The target is a GrpB domain from Bhargavaea, a predicted nucleotidyltransferase of the UPF0157 family.

Target sequence: MRNLEMVAYRREWATEFKETARKLKKILGENLTDIHHIGSTSIPGMAAKPVIDILVEVRDIGELETFNHQMELEGFVARGEHGVPGRRYFVRAEGNVHTHHVHMFANGSDQVKRHLAFRDYLRKHPVEAERYRSLKMRIAEEGVKDVKLYQERKAPLIRELQESAEKWMEARNAKTP

Starting minibinder sequence: QFSLEELKEKLKEVKEEYDKYKKDMSDEDNLDKVYKLFEEFVEILEEVDEDEKEEAEELYKEVENIAFLLQLEEY

Folding the sequences together gives this model.
Amino acid sequence: MRNLEMVAYRREWATEFKETARKLKKILGENLTDIHHIGSTSIPGMAAKPVIDILVEVRDIGELETFNHQMELEGFVARGEHGVPGRRYFVRAEGNVHTHHVHMFANGSDQVKRHLAFRDYLRKHPVEAERYRSLKMRIAEEGVKDVKLYQERKAPLIRELQESAEKWMEARNAKTP
Amino acid sequence: QFSLEELKEKLKEVKEEYDKYKKDMSDEDNLDKVYKLFEEFVEILEEVDEDEKEEAEELYKEVENIAFLLQLEEY
């Protein structure tokens, strides 16, 4: 059973993302077309598990296994799709404690667009971000230690926020000069 | 060989199993079943006739939505 560790936002997370992004750009070279900080650590002020989630867009997803050894030399263990079709997933950990999750998808995939929509929505809507932060803090204050129970309790709000983010992004895309 | 109806039935199985998982997210067997159903859906999708492919891809968007939600719920 993994234990929940919820912490207040730390501005060092942006620096950790940038340092890791630099390493990933070096490993992947021209196959990497874009790289993004995602997840709760990418939203200023958001309480989070201190795991840096990284979204990478690649030119050729089919080549990614050729980079697994280089990724491992930097501490990133390949997990393949790990249940998500079209993904290549990597974990970096210190002992049994995950520190980084890397999600790689083909450039321009819908998965990429949707992750960014969710992130950008919360960055731009502080009232909604506070709803999410407050829920997380309430779960932690109730003494929930089981990561899966924590995920279960927050999932309904996540689904609501995801729907709002999609509508918001669609409205933005409908604006044409 | 495979048909659009087989994809629709598989999608129903995906949704039913995801609903079970949502009710008890600590049961990793249910999550593994959802992942296996994703694989099966993709296998059928790859065999769909060209004239059904556009509608089949619309069904796949629903699978991708569930896969996206699973990732988002992990954050």
């Amino acid at each position: 059973m993994r234990n929940l560790e919820m912490v207040a936002y730390r501005r060092e997370w942006a620096t950790e993302f940038k340092e890791t992004a630099r390493k990933l750009k070096k490993i992947l070279g021209e196959n990497l077309t874009d790289i993004h900080h995602i997840g709760s650590t990418s939203i200023p002020g958001m309480a989070a598990k201190p795991v840096i989630d990284i979204l990478v867009e690649v030119r050729d997803i089919g080549e990614l296994e050729t980079f697994n050894h280089q990724m491992e030399l930097e501490g990133f263990v390949a997990r393949g799709e790990h249940g998500v079709p079209g993904r290549r997933y990597f974990v970096r950990a210190e002992g049994n404690v995950h520190t980084h999750h890397v999600h790689m998808f083909a450039n321009g995939s819908d998965q990429v667009k949707r992750h960014l929509a969710f992130r950008d929505y919360l960055r731009k809507h502080p009232v909604e971000a506070e709803r999410y932060r407050s829920l997380k803090m309430r779960i932690a204050e109730e003494g929930v230690k089981d990561v899966k129970l924590y995920q279960e309790r927050k999932a309904p709000l996540i689904r609501e926020l995801q729907e709002s983010a999609e509508k918001w992004m669609e409205a933005r895309n409908a604006k044409t000069p | 060989q495979f048909s659009l109806e087989e994809l629709k039935e598989k999608l129903k199985e995906v949704k039913e199993e995801y609903d079970k998982y949502k009710k008890d997210m600590s049961d990793e067997d249910n999550l593994d079943k959802v992942y296996k159903l994703f694989e099966e859906f993709v296998e059928i999708l790859e065999e769909v006739d060209e004239d059904e492919k556009e509608e089949a891809e619309e069904l796949y968007k629903e699978v991708e939505n569930i896969a996206f939600l699973l990732q988002l719920e992990e954050y």

All the structures and binding outcomes that follow are computed, not measured.

## Step 1: L72N

Binder L72, on helix 3, rests against the target's F118, I158 and Q162. Is binding weaker or stronger with L72N?

Far weaker, by prediction, so leucine stays. No reliable bound arrangement emerges. Polar asparagine is probably a poor partner for the nonpolar F118 and I158.

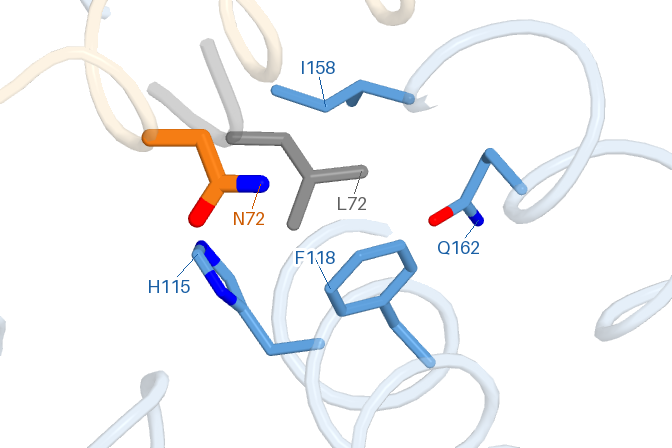
L72N near target F118, I158 and Q162, with the old side chain gray, the new one orange and target residues blue. Dashes in these pictures mark polar contacts in a single prediction; the text goes by what most predictions agree on, which may be fewer bonds.

## Step 2: M25D/F68Q

The binder's loop residue M25 touches target Q151, E152 and A155, while its F68, on helix 3, meets target R114, H115 and Q162. Is M25D/F68Q harmful or helpful?

It is predicted to be very harmful, and is dropped. The binder finds no convincing placement. Losing hydrophobic surface may be why, though either substitution could be responsible.

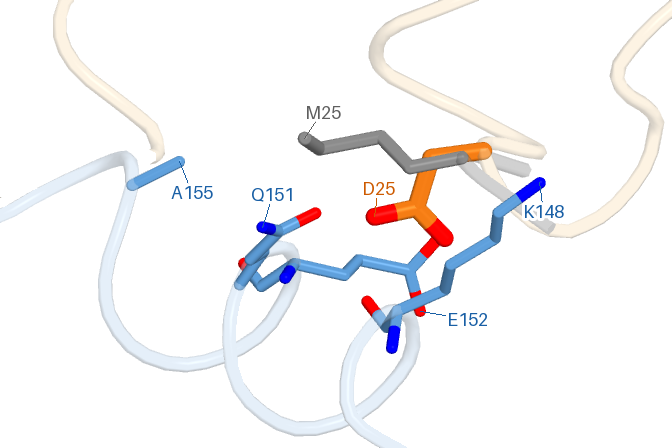
M25D near target Q151, E152 and A155, with the variant laid onto the earlier pose.

## Step 3: E28D

Binder E28, on helix 2, leans on target K148. Does the binder hold on better with E28D?

No, predicted binding is about the same, and E28 remains. Aspartate forms a salt bridge with K148, perhaps worth little because glutamate already offers the same charge.

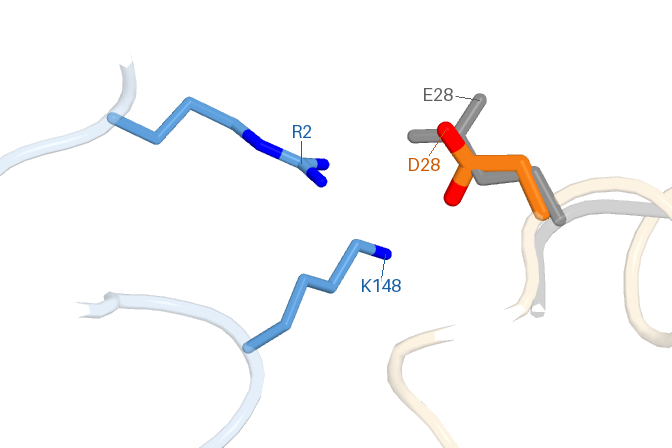
E28D beside target R2 and K148.

## Step 4: Y18E/D24H

Binder Y18, on helix 1, grazes target R159, and binder D24, in the loop, sits near the like-charged target E152. Is Y18E/D24H worth making?

Probably not: binding is predicted to fall sharply, so neither is kept. Both new residues only skim those partners, and binder K22, E64 and L69 lose contacts, suggesting a wider disturbance.

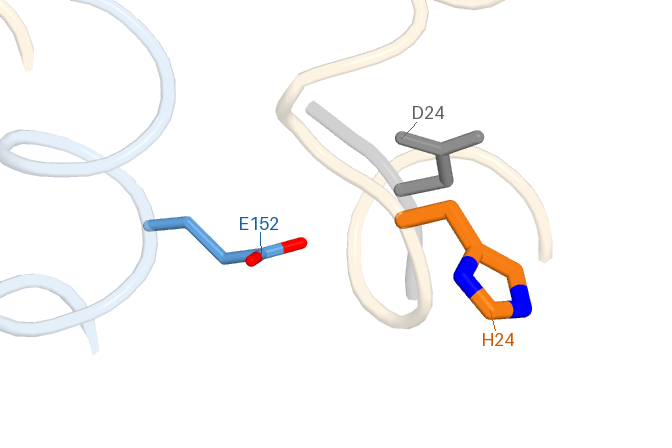
D24H beside target E152.

## Step 5: M25F/E73L

Binder M25 touches target Q151, E152 and A155. Binder E73, on helix 3, meets A155 and forms a salt bridge with target R159. What does M25F/E73L do to the interaction?

It loosens the modelled interaction and is set aside. F25 retains only E152, while L73 adds target Q151, K154 and I158 but loses the salt bridge. Either loss might matter.

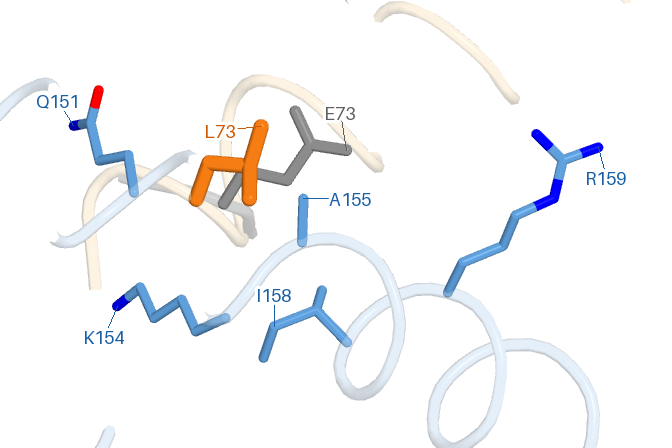
E73L among target Q151, K154, A155, I158 and R159.

## Step 6: N65K

Binder N65, on helix 3, touches and hydrogen-bonds to target R114. Does N65K make binding weaker or stronger?

Stronger, the prediction says, making this the best design so far. Lysine still lies against R114 and forms salt bridges with target E163 and E166. Its length and positive charge likely suit this acidic patch.

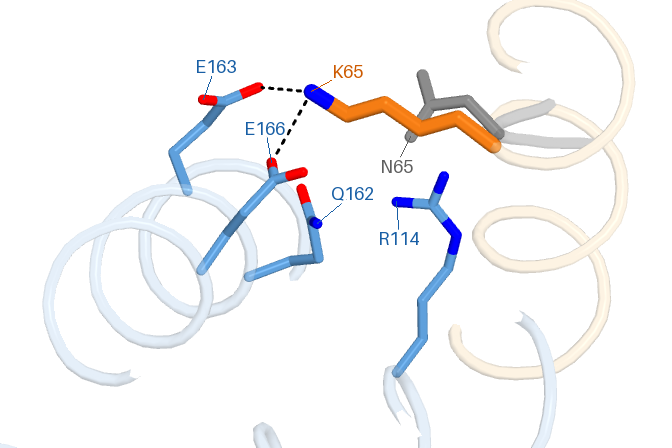
N65K near target R114, E163 and E166.

## Step 7: K22S/Y75Q

Binder K22, on helix 1, presses against the similarly positive target R159. The binder's terminal Y75 contacts target G39, D53, H115 and K154. Does K22S/Y75Q harm or help the complex?

It is predicted to help, and both carry forward. S22 hardly reaches R159, while Q75 keeps D53 and a backbone hydrogen bond to K154. Reduced repulsion may outweigh the lost packing, but neither substitution is tested alone.

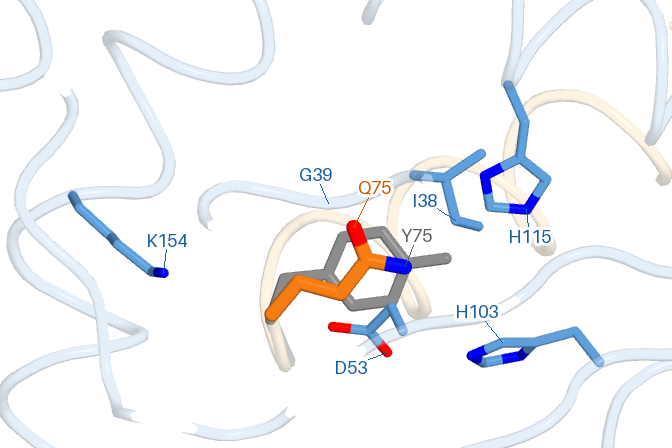
Y75Q among target G39, D53, H115 and K154.

## Step 8: E28D/F38Y

On binder helix 2, E28 now only brushes target K148, and F38 rests on target P85. Is binding better with E28D/F38Y?

No, it is computed to be much worse, and the pair is discarded. Y38 hydrogen-bonds to the backbone of target G83, and contacts shift around binder helix 1. Since E28D alone is neutral earlier, suspicion falls on the added hydroxyl.

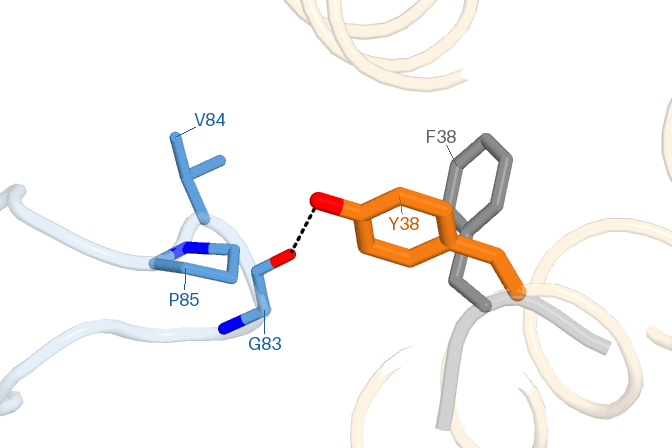
F38Y near target G83, V84 and P85, with the old binder laid onto the new pose.

## Step 9: M25N/Y35Q

Binder M25 lies against target Q151 and E152, and binder Y35, on helix 2, against target G83. Would M25N/Y35Q pay off?

Probably not. A large loss is predicted, so both originals stay. N25 holds only E152, Q35 leaves G83, and other contacts rearrange. These smaller polar residues may seat the binder less well.

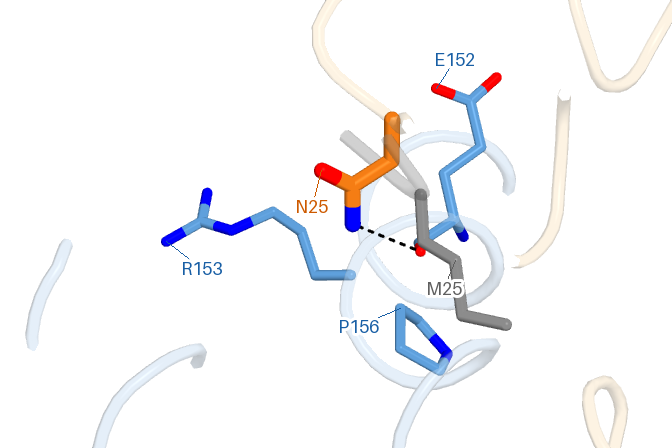
M25N near target E152, R153 and P156, with the old binder laid onto the new pose.

## Step 10: M25L/K61R

Binder M25 touches target Q151 and E152, while the backbone of binder K61, on helix 3, hydrogen-bonds to target R114. How does M25L/K61R affect the interaction?

It greatly loosens the predicted interaction and is not kept. R61 gains a salt bridge with target D110, but L25 makes no lasting contact. Hydrophobicity alone may not suffice at position 25.

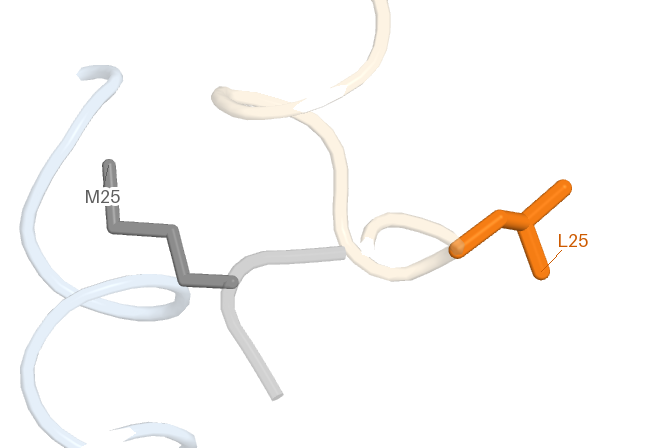
M25L, with the old binder laid onto the new pose and no target residue close enough to draw.

## Step 11: K65Y/L72W

Binder K65 touches target R114 and pairs with target E166, and binder L72 meets target F118, I158 and Q162. Weaker or stronger with K65Y/L72W?

Much weaker in the prediction, so the best design so far stands. Y65 adds Q162 but forfeits the salt bridge, and W72 keeps only F118 and I158. Lost charge, excess bulk or both could be responsible.

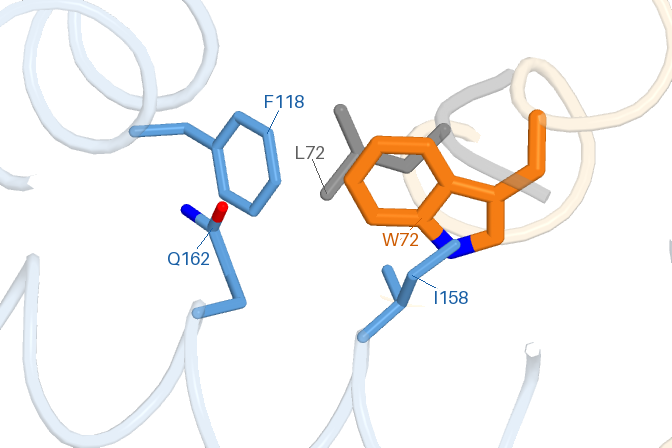
L72W beside target F118, I158 and Q162.

## Step 12: E73Y/Q75M

Binder E73 touches target A155 and I158 and pairs with target R159, while binder Q75 packs against target D53 alone. Is E73Y/Q75M harmful or helpful?

Helpful, by prediction, and both join the best design so far. Y73 covers all three of glutamate's partners and hydrogen-bonds to R159. M75 nestles among target I38, G39, D53, H103 and H115, its backbone bonding to target S40. Fuller packing plausibly explains the pair's gain.

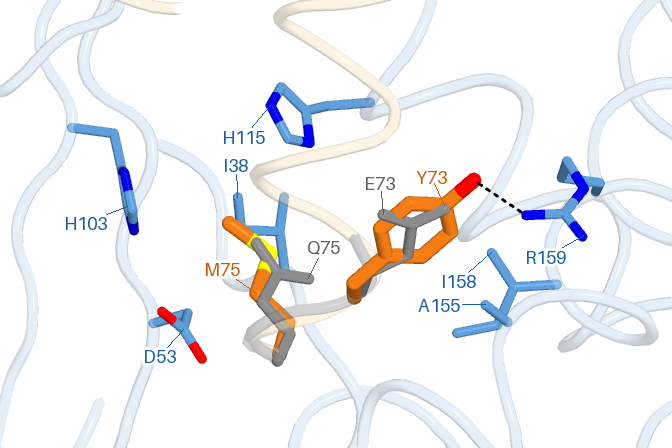
E73Y/Q75M among target I38, D53, H103, H115, A155, I158 and R159.

## Step 13: E64R

Binder E64, on helix 3, sits by the target's acidic D110, hydrogen-bonds to its Q111 and pairs with its R114. Does E64R improve binding?

No, modelled binding is about the same, and E64 stays. Arginine gains a salt bridge with D110 but gives up R114 and some bonding to Q111, apparently an even trade.

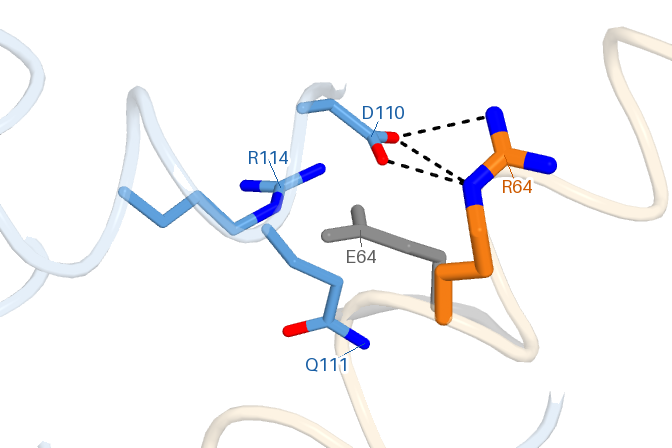
E64R beside target D110, Q111 and R114.

## Step 14: E74D

Binder E74, ending helix 3, hydrogen-bonds through its backbone to target K49. Is E74D worthwhile?

Not for binding: little change is expected, so E74 remains. Aspartate keeps that bond and adds one to target Q151. A backbone contact presumably depends little on side-chain length.

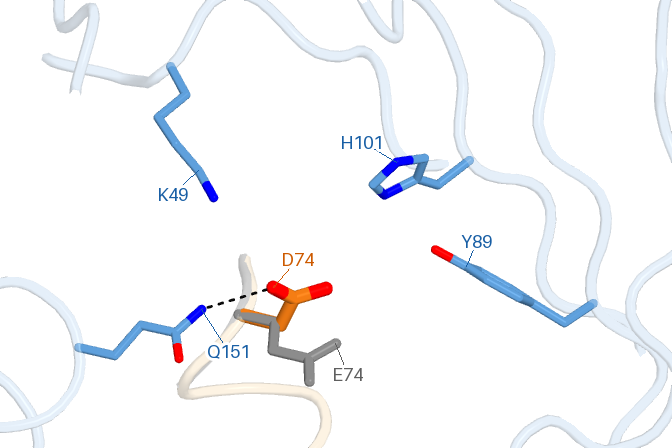
E74D near target K49 and Q151.

## Step 15: Y35D/L69R

Binder Y35 touches target G83, and binder L69, on helix 3, touches target R159 and Q162. What does Y35D/L69R do to the complex?

It loosens the computed complex and is dropped. D35 still meets G83, and R69 adds a hydrogen bond to Q162 and a salt bridge with target E163. However, binder E64 loses contacts with target Q111, which may offset those additions.

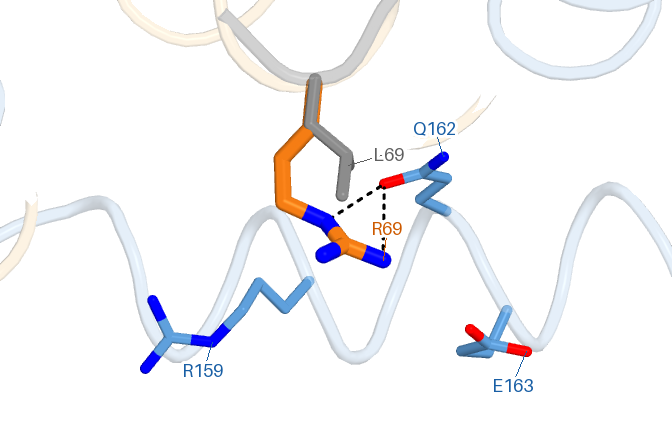
L69R beside target R159, Q162 and E163.

## Step 16: Q71L/Y73F

Binder Q71, on helix 3, touches target V84 and hydrogen-bonds to target Q111 and H115. Binder Y73 bonds to target R159. Is binding weaker or stronger with Q71L/Y73F?

Neither, by prediction, so the design is unchanged. Those hydrogen bonds vanish, but L71 lies against target V84, R87 and H115, and F73 preserves the ring's contacts. Packing may matter more here than polar groups.

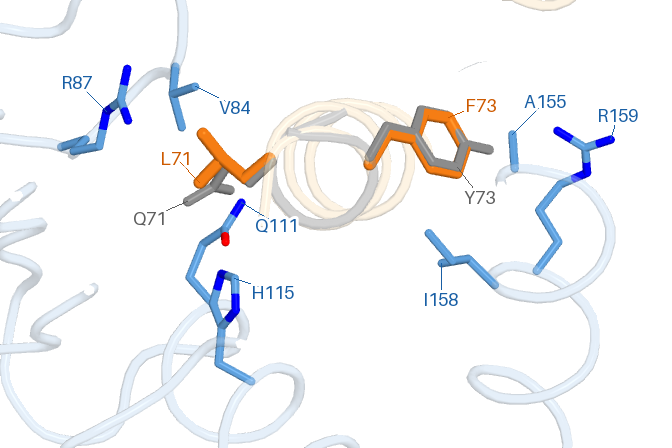
Q71L/Y73F among target V84, R87, H115, A155, I158 and R159.

## Step 17: S26F/Y73L

The binder's loop residue S26 skims target K148 and E152, and its Y73 covers target A155, I158 and R159. Does S26F/Y73L harm or help?

It is predicted to do great harm, and neither is kept. F26 finds no stable partner, L73 loses R159, and binder M25 sheds contacts. A disturbed loop or the missing ring could explain this.

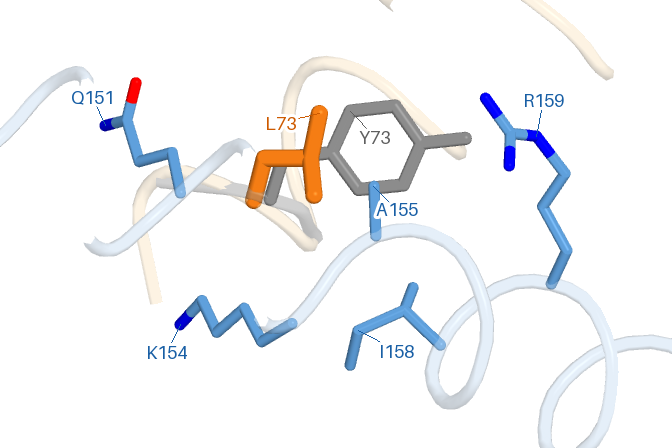
Y73L near target A155, I158 and R159.

## Step 18: K61Y/F68R

Binder K61 now scarcely reaches target D110 and R114, while binder F68 rests on target R114, H115 and Q162. Does the binder bind better with K61Y/F68R?

No, predicted binding is far worse, and both are dropped. Y61 remains peripheral. R68 pairs with target E166 but leaves H115 and Q162 and puts positive charge beside R114, probably a poor exchange.

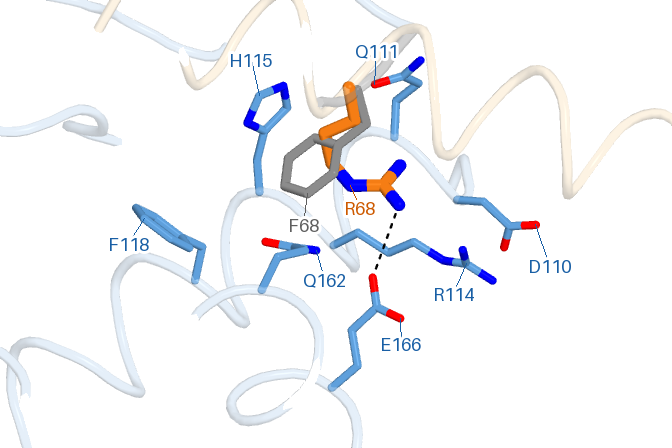
F68R among target R114, H115, Q162 and E166.

## What the predictions favor

The best design overall comes from step 12. It carries K22S/N65K/E73Y/Y75M and is predicted to bind far better than the start, with a confidently modelled interface.

Final sequence: QFSLEELKEKLKEVKEEYDKYSKDMSDEDNLDKVYKLFEEFVEILEEVDEDEKEEAEELYKEVEKIAFLLQLYEM

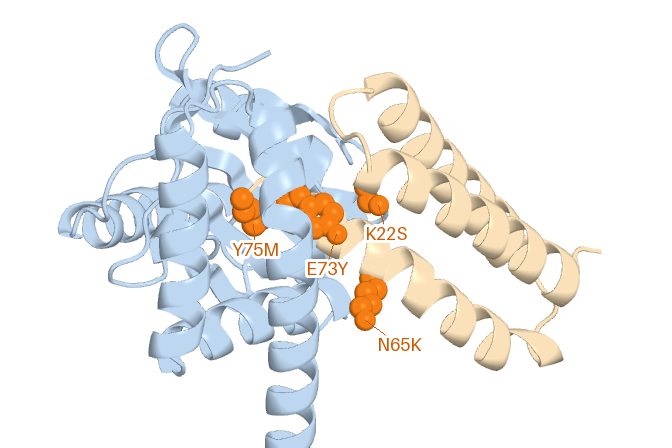
The final complex, with the target pale blue, the binder pale orange and side chains that differ from the start as orange spheres.

Binder helix 3 carries most of the interface. The predictions favor leucine at 72 against target F118 and I158, and lysine at 65 reaching target E166, each supported by a single substitution. Paired substitutions suggest phenylalanine at binder position 68, an aromatic ring at 73, methionine at 75 and a small neutral residue at 22. They also favor retaining binder M25, Y35 and F38. Positions 64, 71 and 74 tolerate the alternatives tried.

The predictions argue against making the binder's packing residues at 25, 35, 38, 68 and 72 more polar, and against giving up their fit for a new salt bridge or hydrogen bond.